# Mutating a nanobody against a NifB/NifX family protein

The target is a NifB/NifX family molybdenum-iron cluster-binding protein from Heimdallarchaeum, possibly a single domain of it: MKIGIPIDERSEDAPISSRFGRALYYLIYDLETKKYEYHENPSAMARGGAGVKASEFLASQGVKAVIAPRVGPNAEQVLRTSNITIYKGQIEPWKNLIEKLEKNKIKTV

The starting binder is a nanobody (VHH): EVQLVESGGGLVQAGESLRLSCAASGSISDALMVGWYRQPPGKQREGVAAILKDGTLMYAESVKGRFAISKANAKNTVYLQMNSLRPEDTAVYYCKVRGRYGEYWGQGTQVTVSS

The two are predicted to dock like this:
Amino acid sequence: MKIGIPIDERSEDAPISSRFGRALYYLIYDLETKKYEYHENPSAMARGGAGVKASEFLASQGVKAVIAPRVGPNAEQVLRTSNITIYKGQIEPWKNLIEKLEKNKIKTV
Amino acid sequence: EVQLVESGGGLVQAGESLRLSCAASGSISDALMVGWYRQPPGKQREGVAAILKDGTLMYAESVKGRFAISKANAKNTVYLQMNSLRPEDTAVYYCKVRGRYGEYWGQGTQVTVSS
């Protein structure tokens, strides 16, 4: 099961980005293998539709859930249509949020 | 809190160049992103160019090859060199700095390119 997380720096202590669609990177974490990778967000500078484009990108990567502090209504619709669960995470290091997710301590949206 | 002040805007003819500067009141060396955005008349603000913390450069497709972003960390200043200007580059240009926990915007500088 792959988890998508918006971040603005490539570090293990990076807090999640306050911006879902305009985050500088997406972390994709595999819960089964414990492996993860960083993907640059090509839509970070887009004129519009960044949240929708980010949702489509994450779906194309096989992501099944995202952790974000908020998601706009258009991005939310794309994520839900793609069967991607949305967890509402506070702004804190992404590794902390992965631990909370594994302990079932993050509420869904 | 970081304050940003843009300068270097003005009225120019198509084909000419301008250099914008953005002076920051504090250090920008640890910024996650420094960049330039613009708002054309009657349109939404759009990204123009950015430098990420790891040195990655990003450009809007419409300005690639014509604009160059740079920074001088010792001067806490971000620059935008704009060459081969076109009337469609007319906009208010904003400097932006993204930190770990927030974003800061300048007040903007007007660039007008006449045909």

The site combines acidic loop residues (target Asp8, Glu9 and Asp13), basic ones (Arg19 and Arg47) and greasier surfaces (Pro15, Leu24, Tyr25 and Met45). The nanobody meets it with its framework and its three variable loops, CDR1 to CDR3. Numbering is sequential along each chain and follows no antibody scheme.

All structures and binding changes here come from computer prediction, with nothing measured at the bench. Each step mutates the best design so far, called the parent, and is compared with it.

## 1. p.Arg98Glu

Binder Arg98, in CDR3, forms a salt bridge with target Asp8, hydrogen-bonds to the Arg22 backbone and lies near the like-charged Arg19. What does reversing its charge do?

The variant ranks far lower and has no reliable modelled pose. Glutamate probably turns attraction to Asp8 into repulsion.

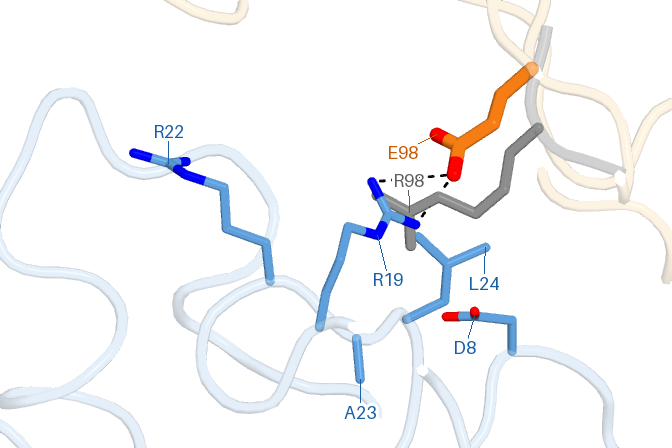
Binder p.Arg98Glu, with the old side chain gray, the new one orange, and target Asp8, Arg19, Arg22 and Leu24 blue. Throughout, dashed lines are the polar contacts of just the one model drawn; the discussion ignores those that don't recur across predictions.

## 2. p.Asp54Pro + p.Arg98Lys

Binder Asp54, in CDR2, hydrogen-bonds to target Tyr25, while binder Arg98 pairs with target Asp8. How do proline and lysine compare?

The pair is predicted to be tolerated, and the parent stays. Lys98 keeps the salt bridge and rests against Asp8, while Pro54 only grazes Tyr25. That hydrogen bond appears dispensable here.

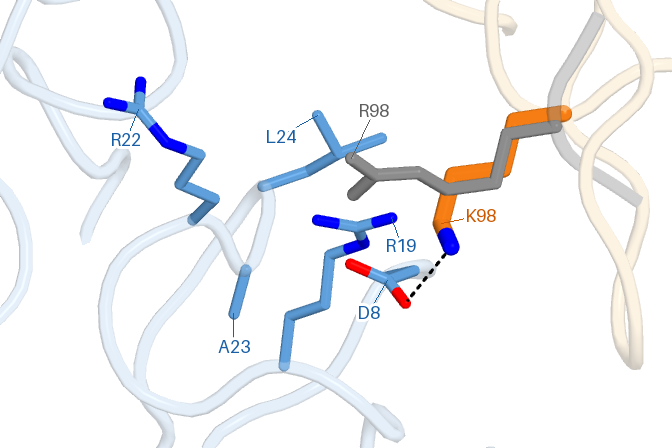
Binder p.Arg98Lys beside target Asp8, Arg19 and Arg22.

## 3. p.Asp54Phe

What if binder Asp54 trades its hydrogen bond to target Tyr25 for an aromatic ring?

This design ranks lower and cannot be placed with confidence. Since the proline variant also lacks the bond, phenylalanine's greasy bulk is the likelier cause.

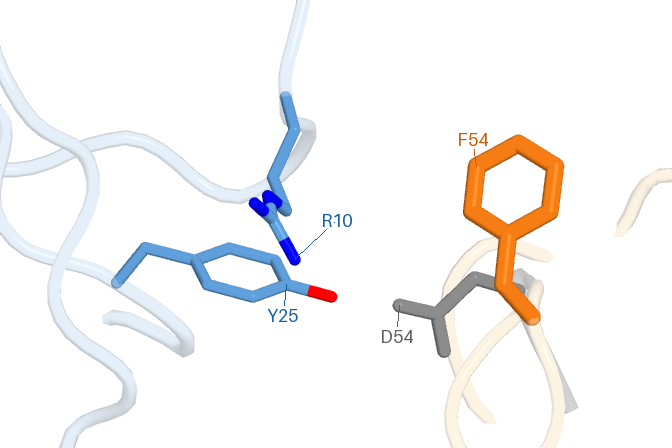
Binder p.Asp54Phe beside target Arg10 and Tyr25.

## 4. p.Arg100Lys

Binder Arg100, in CDR3, forms salt bridges with target Glu9 and Asp13 and lies against Pro15. How does another positive residue fare?

Lysine is predicted to be damaging, and the pose becomes uncertain. Charge alone seems insufficient: arginine's broad guanidinium group can span two acids more readily than a single amine can.

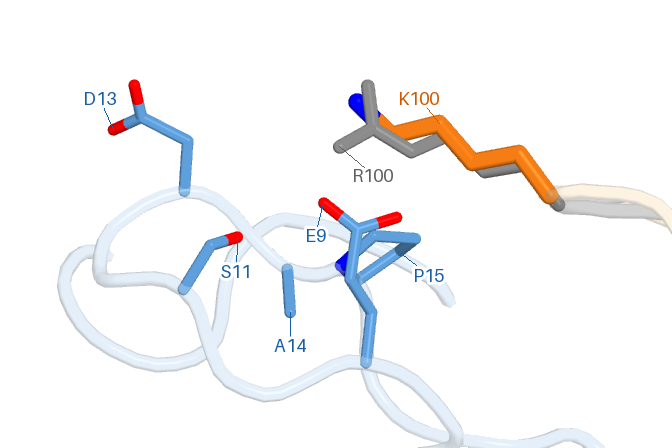
Binder p.Arg100Lys beside target Glu9, Asp13 and Pro15.

## 5. p.Leu32Ala

Binder Leu32, in CDR1, sits against target Asp8 and Glu9. What follows from shortening it?

The ranking is essentially unchanged, so the parent stays. Ala32 still touches Asp8, and binder Arg100 gains a hydrogen bond to the target Asp13 backbone. Binder Tyr37 and Asp54 lose their links to target Met45 and Tyr25, respectively. Leucine's full bulk appears unnecessary.

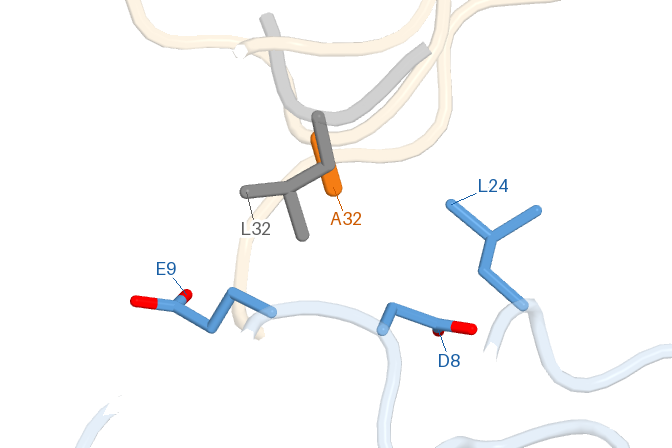
Binder p.Leu32Ala beside target Asp8, Glu9 and Leu24.

## 6. p.Arg100Glu

What happens when an acid replaces binder Arg100, the partner of target Glu9 and Asp13?

The mutation is predicted to be severely damaging, with no trustworthy pose. It presumably removes both salt bridges and puts a negative charge beside two others.

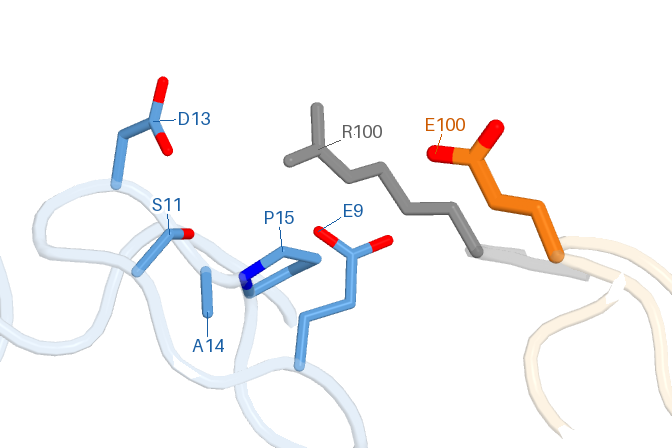
Binder p.Arg100Glu beside target Glu9, Asp13 and Pro15.

## 7. p.Leu32Ile + p.Arg100His

Binder Leu32 touches target Asp8 and Glu9, and binder Arg100 engages Glu9, Asp13 and Pro15 on that same target loop. How do isoleucine and histidine fare together?

They rank far lower, leaving the pose unsettled. Histidine, shorter and mostly neutral, may miss the acids, but isoleucine's share cannot be separated.

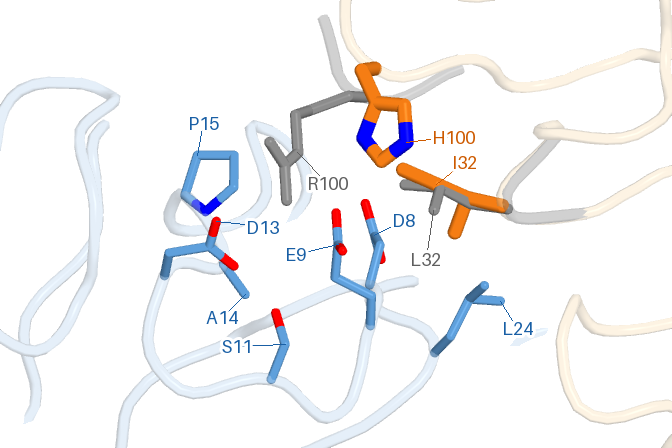
Binder p.Leu32Ile + p.Arg100His, laid onto the parent's pose, near target Asp8, Glu9, Asp13 and Pro15.

## 8. p.Leu52Gln + p.Glu103Pro

Binder Leu52, in CDR2, lies against target Leu24, and binder Glu103, in CDR3, forms a salt bridge with target Arg19. What does changing both do?

The combination is predicted to be strongly damaging and yields no dependable pose. Glutamine may spoil a hydrophobic contact, while proline removes a charge and constrains the backbone. Either or both could be responsible.

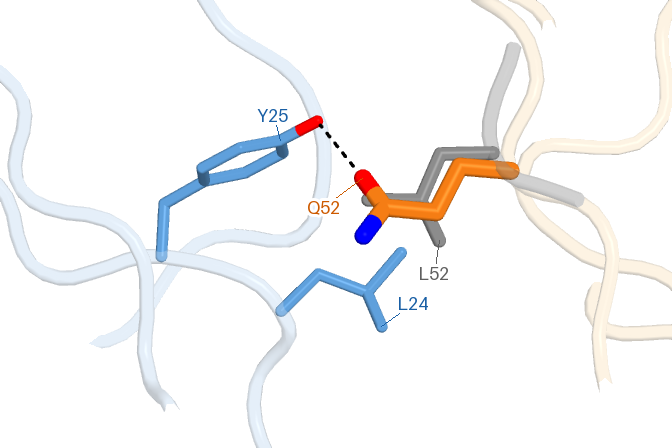
Binder p.Leu52Gln beside target Leu24 and Tyr25.

## 9. p.Arg98Tyr

Binder Arg98 sits by target Asp8, Arg19 and Arg22. How does a neutral aromatic residue compare?

Tyrosine ranks about level with the parent and is not kept. It hydrogen-bonds to Asp8 and nestles against target Asp8, Arg19 and Leu24. These contacts may offset the missing salt bridge and the loss of binder Leu32's contact with target Asp8 and binder Tyr37's with target Met45.

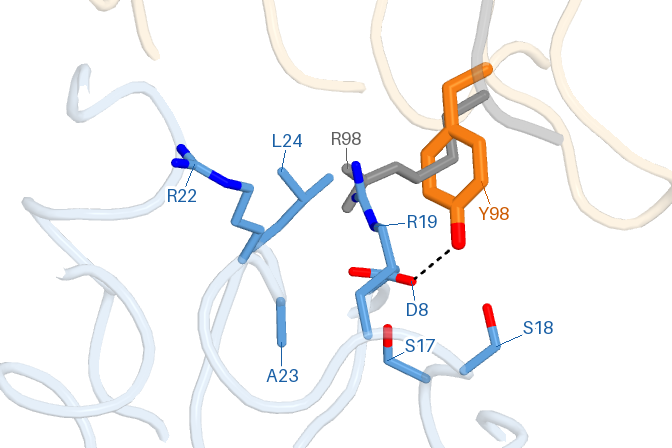
Binder p.Arg98Tyr beside target Asp8, Arg19 and Leu24.

## 10. p.Asp54Glu

Binder Asp54 hydrogen-bonds to target Tyr25. What does lengthening the acid do?

Glutamate is predicted to be tolerated, leaving the parent in place. The bond survives, probably because the carboxylate does. Binder Thr56 gains a hydrogen bond to target Glu40, without evident benefit.

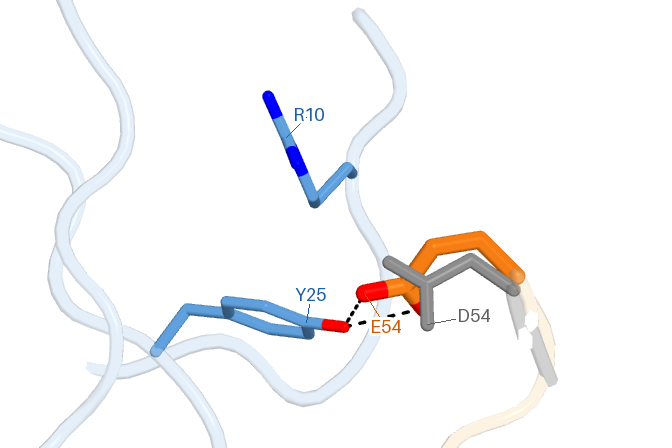
Binder p.Asp54Glu beside target Arg10 and Tyr25.

## 11. p.Tyr101Asp

Binder Tyr101, in CDR3, rests on target Pro15. What if a small acid replaces the ring?

The variant ranks higher and becomes the parent. Asp101 makes no persistent target contact. Binder Lys53 gains a salt bridge with target Glu9, while binder Ala50 leaves target Met45 and binder Arg100 loses its bridge to target Asp13. These mixed shifts do not clearly explain the gain.

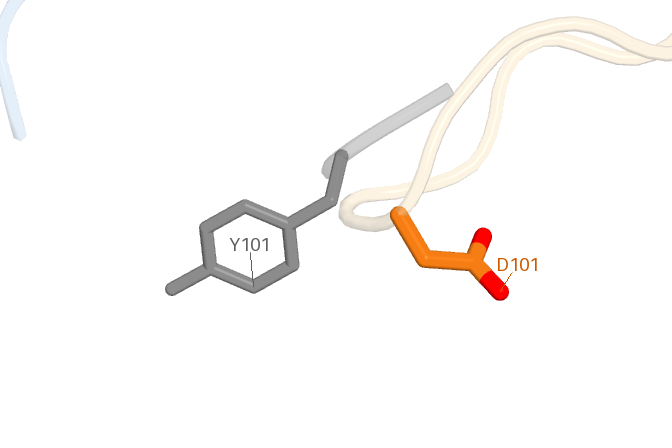
Binder p.Tyr101Asp, with the old binder laid onto the new pose and no target residue near enough to draw.

## 12. p.Thr56Val + p.Arg98Gln

Binder Thr56, in CDR2, skims target Tyr25 and Glu40. Binder Arg98 retains its original contacts and now touches target Leu24. How do valine and glutamine compare?

Together they are predicted to be tolerated, and neither is carried forward. Val56 meets Glu40, and Gln98 hydrogen-bonds to target Arg19. Losses may balance this: the salt bridges to target Asp8 from position 98 and to target Glu9 from binder Lys53 go, and binder Lys96 approaches the like-charged Arg19.

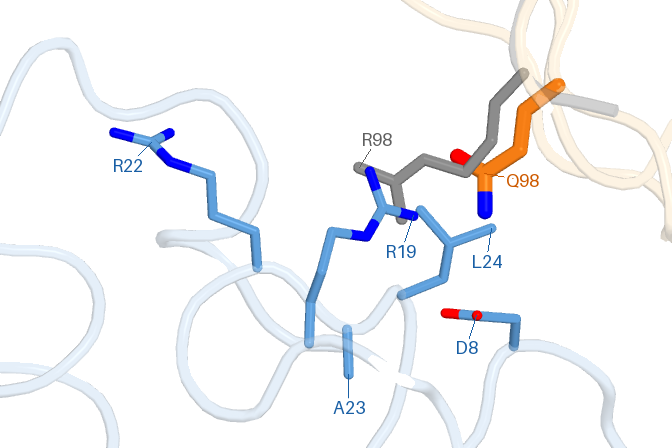
Binder p.Arg98Gln beside target Asp8, Arg19 and Leu24.

## 13. p.Thr56Tyr

Binder Thr56 scarcely reaches target Tyr25 and Glu40. What does a much larger side chain do?

Tyrosine is predicted to be advantageous and joins the parent. It lies against Glu40, and binder Asp54 now presses on target Arg10 and Tyr25. A snugger CDR2 probably outweighs Asp54's approach to the like-charged Glu40 and the loss of binder Lys53's bridge to target Glu9.

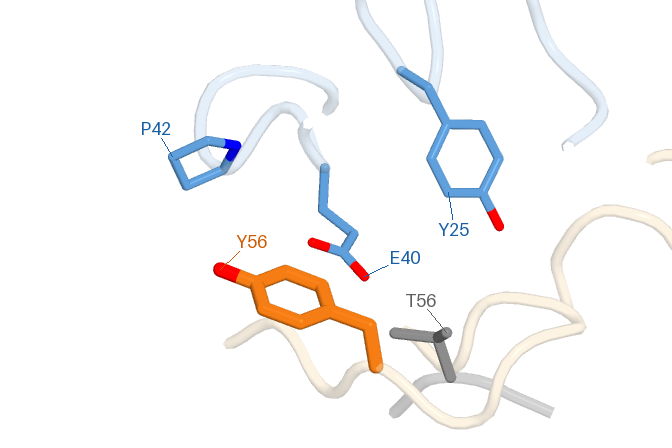
Binder p.Thr56Tyr beside target Tyr25, Glu40 and Pro42.

## 14. p.Arg98Gln + p.Gly99Tyr

Binder Arg98 pairs with target Asp8 and touches Leu24 and the positive Arg19. Its CDR3 neighbour Gly99 has no lasting target contact. What does replacing both do?

This design ranks higher and is the new parent. Gln98 only brushes Asp8 and Leu24, Tyr99 finds no consistent partner, and binder Arg100 sits less closely against target Glu9. The contacts leave the gain unexplained. Less repulsion from Arg19 or a stiffer loop could contribute, but neither mutation can be credited alone.

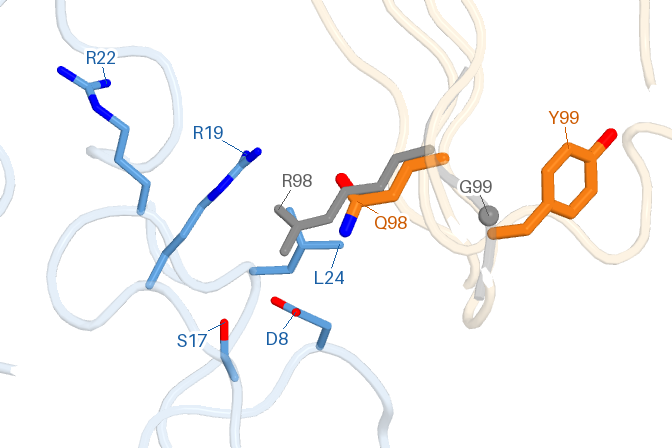
Binder p.Arg98Gln + p.Gly99Tyr near target Asp8, Arg19 and Leu24.

## 15. p.Ala50Ser + p.Asp54Thr

Binder Ala50, in CDR2, again touches target Met45. Binder Asp54 now forms a salt bridge with target Arg10, next to Tyr25 and Glu40. How do two small hydroxyl residues fare?

The pair ranks far lower. Ser50 still meets Met45, Thr54 hardly reaches its target neighbours, and binder Arg38 nears the like-charged target Arg47. Losing the Arg10 bridge and adding polarity beside methionine are both plausible causes.

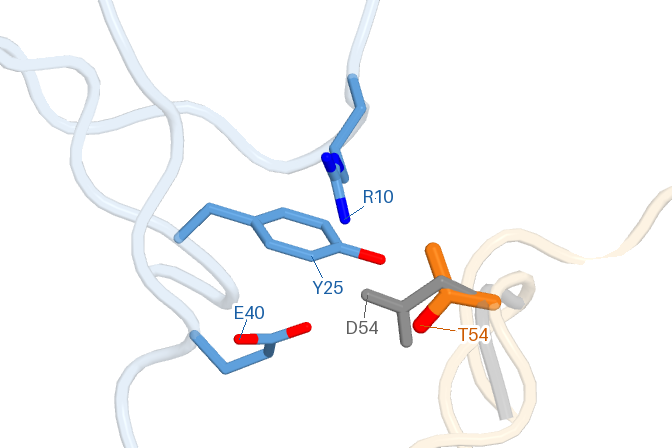
Binder p.Asp54Thr beside target Arg10, Tyr25 and Glu40.

## 16. p.Leu52Arg

Binder Leu52 now contacts target Leu24, Tyr25 and Glu40. What does a positive side chain do there?

Arginine is predicted to be severely damaging, and no convincing pose emerges. Despite the nearby acid, a long, charged residue probably fits poorly against Leu24 and Tyr25.

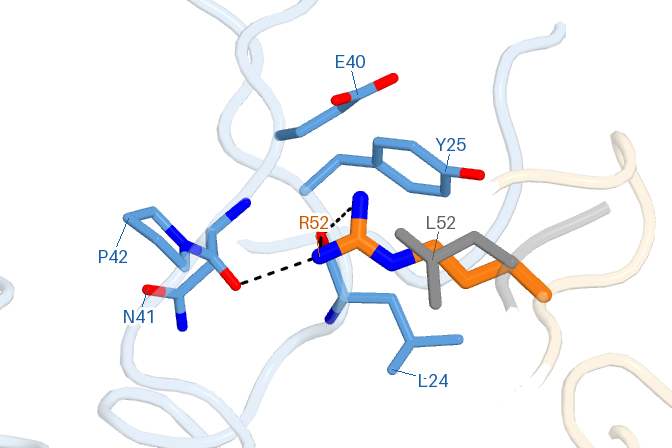
Binder p.Leu52Arg beside target Leu24, Tyr25 and Glu40.

## 17. p.Met33Leu + p.Tyr56Val

Binder Met33, in CDR1, touches target Leu24, and binder Tyr56 leans on target Glu40. How do branched aliphatic residues compare?

The variant ranks lower. Both new residues keep those partners, but binder Leu52 loses target Glu40 and binder Asp54 no longer presses on target Arg10. CDR2 may sit more loosely, although the two mutations' effects cannot be separated.

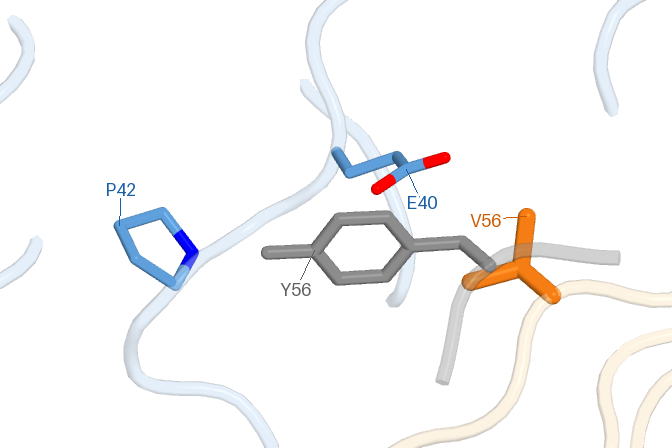
Binder p.Tyr56Val beside target Glu40 and Pro42.

## 18. p.Leu32Tyr

Binder Leu32 now touches only target Glu9. What happens with tyrosine here?

It is predicted to be strongly damaging. Yet Tyr32 contacts target Asp8 and Glu9 and hydrogen-bonds to Glu9, so the contacts do not explain the drop. The ring may crowd the acidic loop.

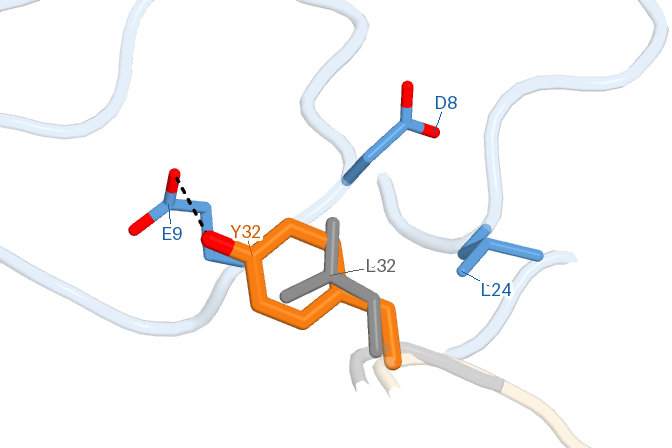
Binder p.Leu32Tyr beside target Asp8, Glu9 and Leu24.

## What this target wants from a binder

The best design comes from step 14 and carries p.Thr56Tyr + p.Arg98Gln + p.Gly99Tyr + p.Tyr101Asp. It ranks far higher than the start and has a confidently predicted interface.

Its sequence is: EVQLVESGGGLVQAGESLRLSCAASGSISDALMVGWYRQPPGKQREGVAAILKDGYLMYAESVKGRFAISKANAKNTVYLQMNSLRPEDTAVYYCKVQYRDGEYWGQGTQVTVSS

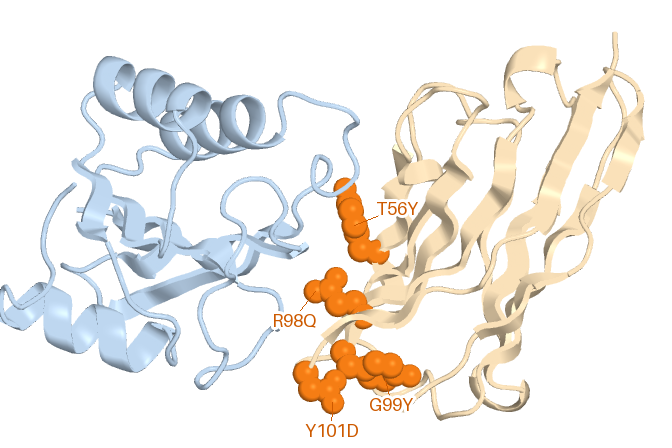
The whole final complex, with the target pale blue, the binder pale orange and side chains that differ from the start as orange spheres.

The predictions favor charges matched to each part of the site. The clearest case is arginine at binder position 100, facing target Glu9 and Asp13, where even lysine ranks lower. Binder Glu46, Asp54 and Glu103 pair with target Arg47, Arg10 and Arg19, respectively, although no step isolates those bridges.

They also favor hydrophobic cover, with binder Leu52 on target Leu24 and Tyr25, and a tyrosine at binder position 56 against target Glu40. In the model, binder Met33 adds to the Leu24 contact, and binder Tyr37, Ala50 and Met58 surround target Met45. In CDR3, position 98 need not be positive: the favored arrangement is Gln98 together with Tyr99, plus Asp101, though these make little direct contact.

The predictions argue against acids at binder positions 98 and 100, arginine at 52, phenylalanine at 54 and tyrosine at 32, where leucine or alanine suffices.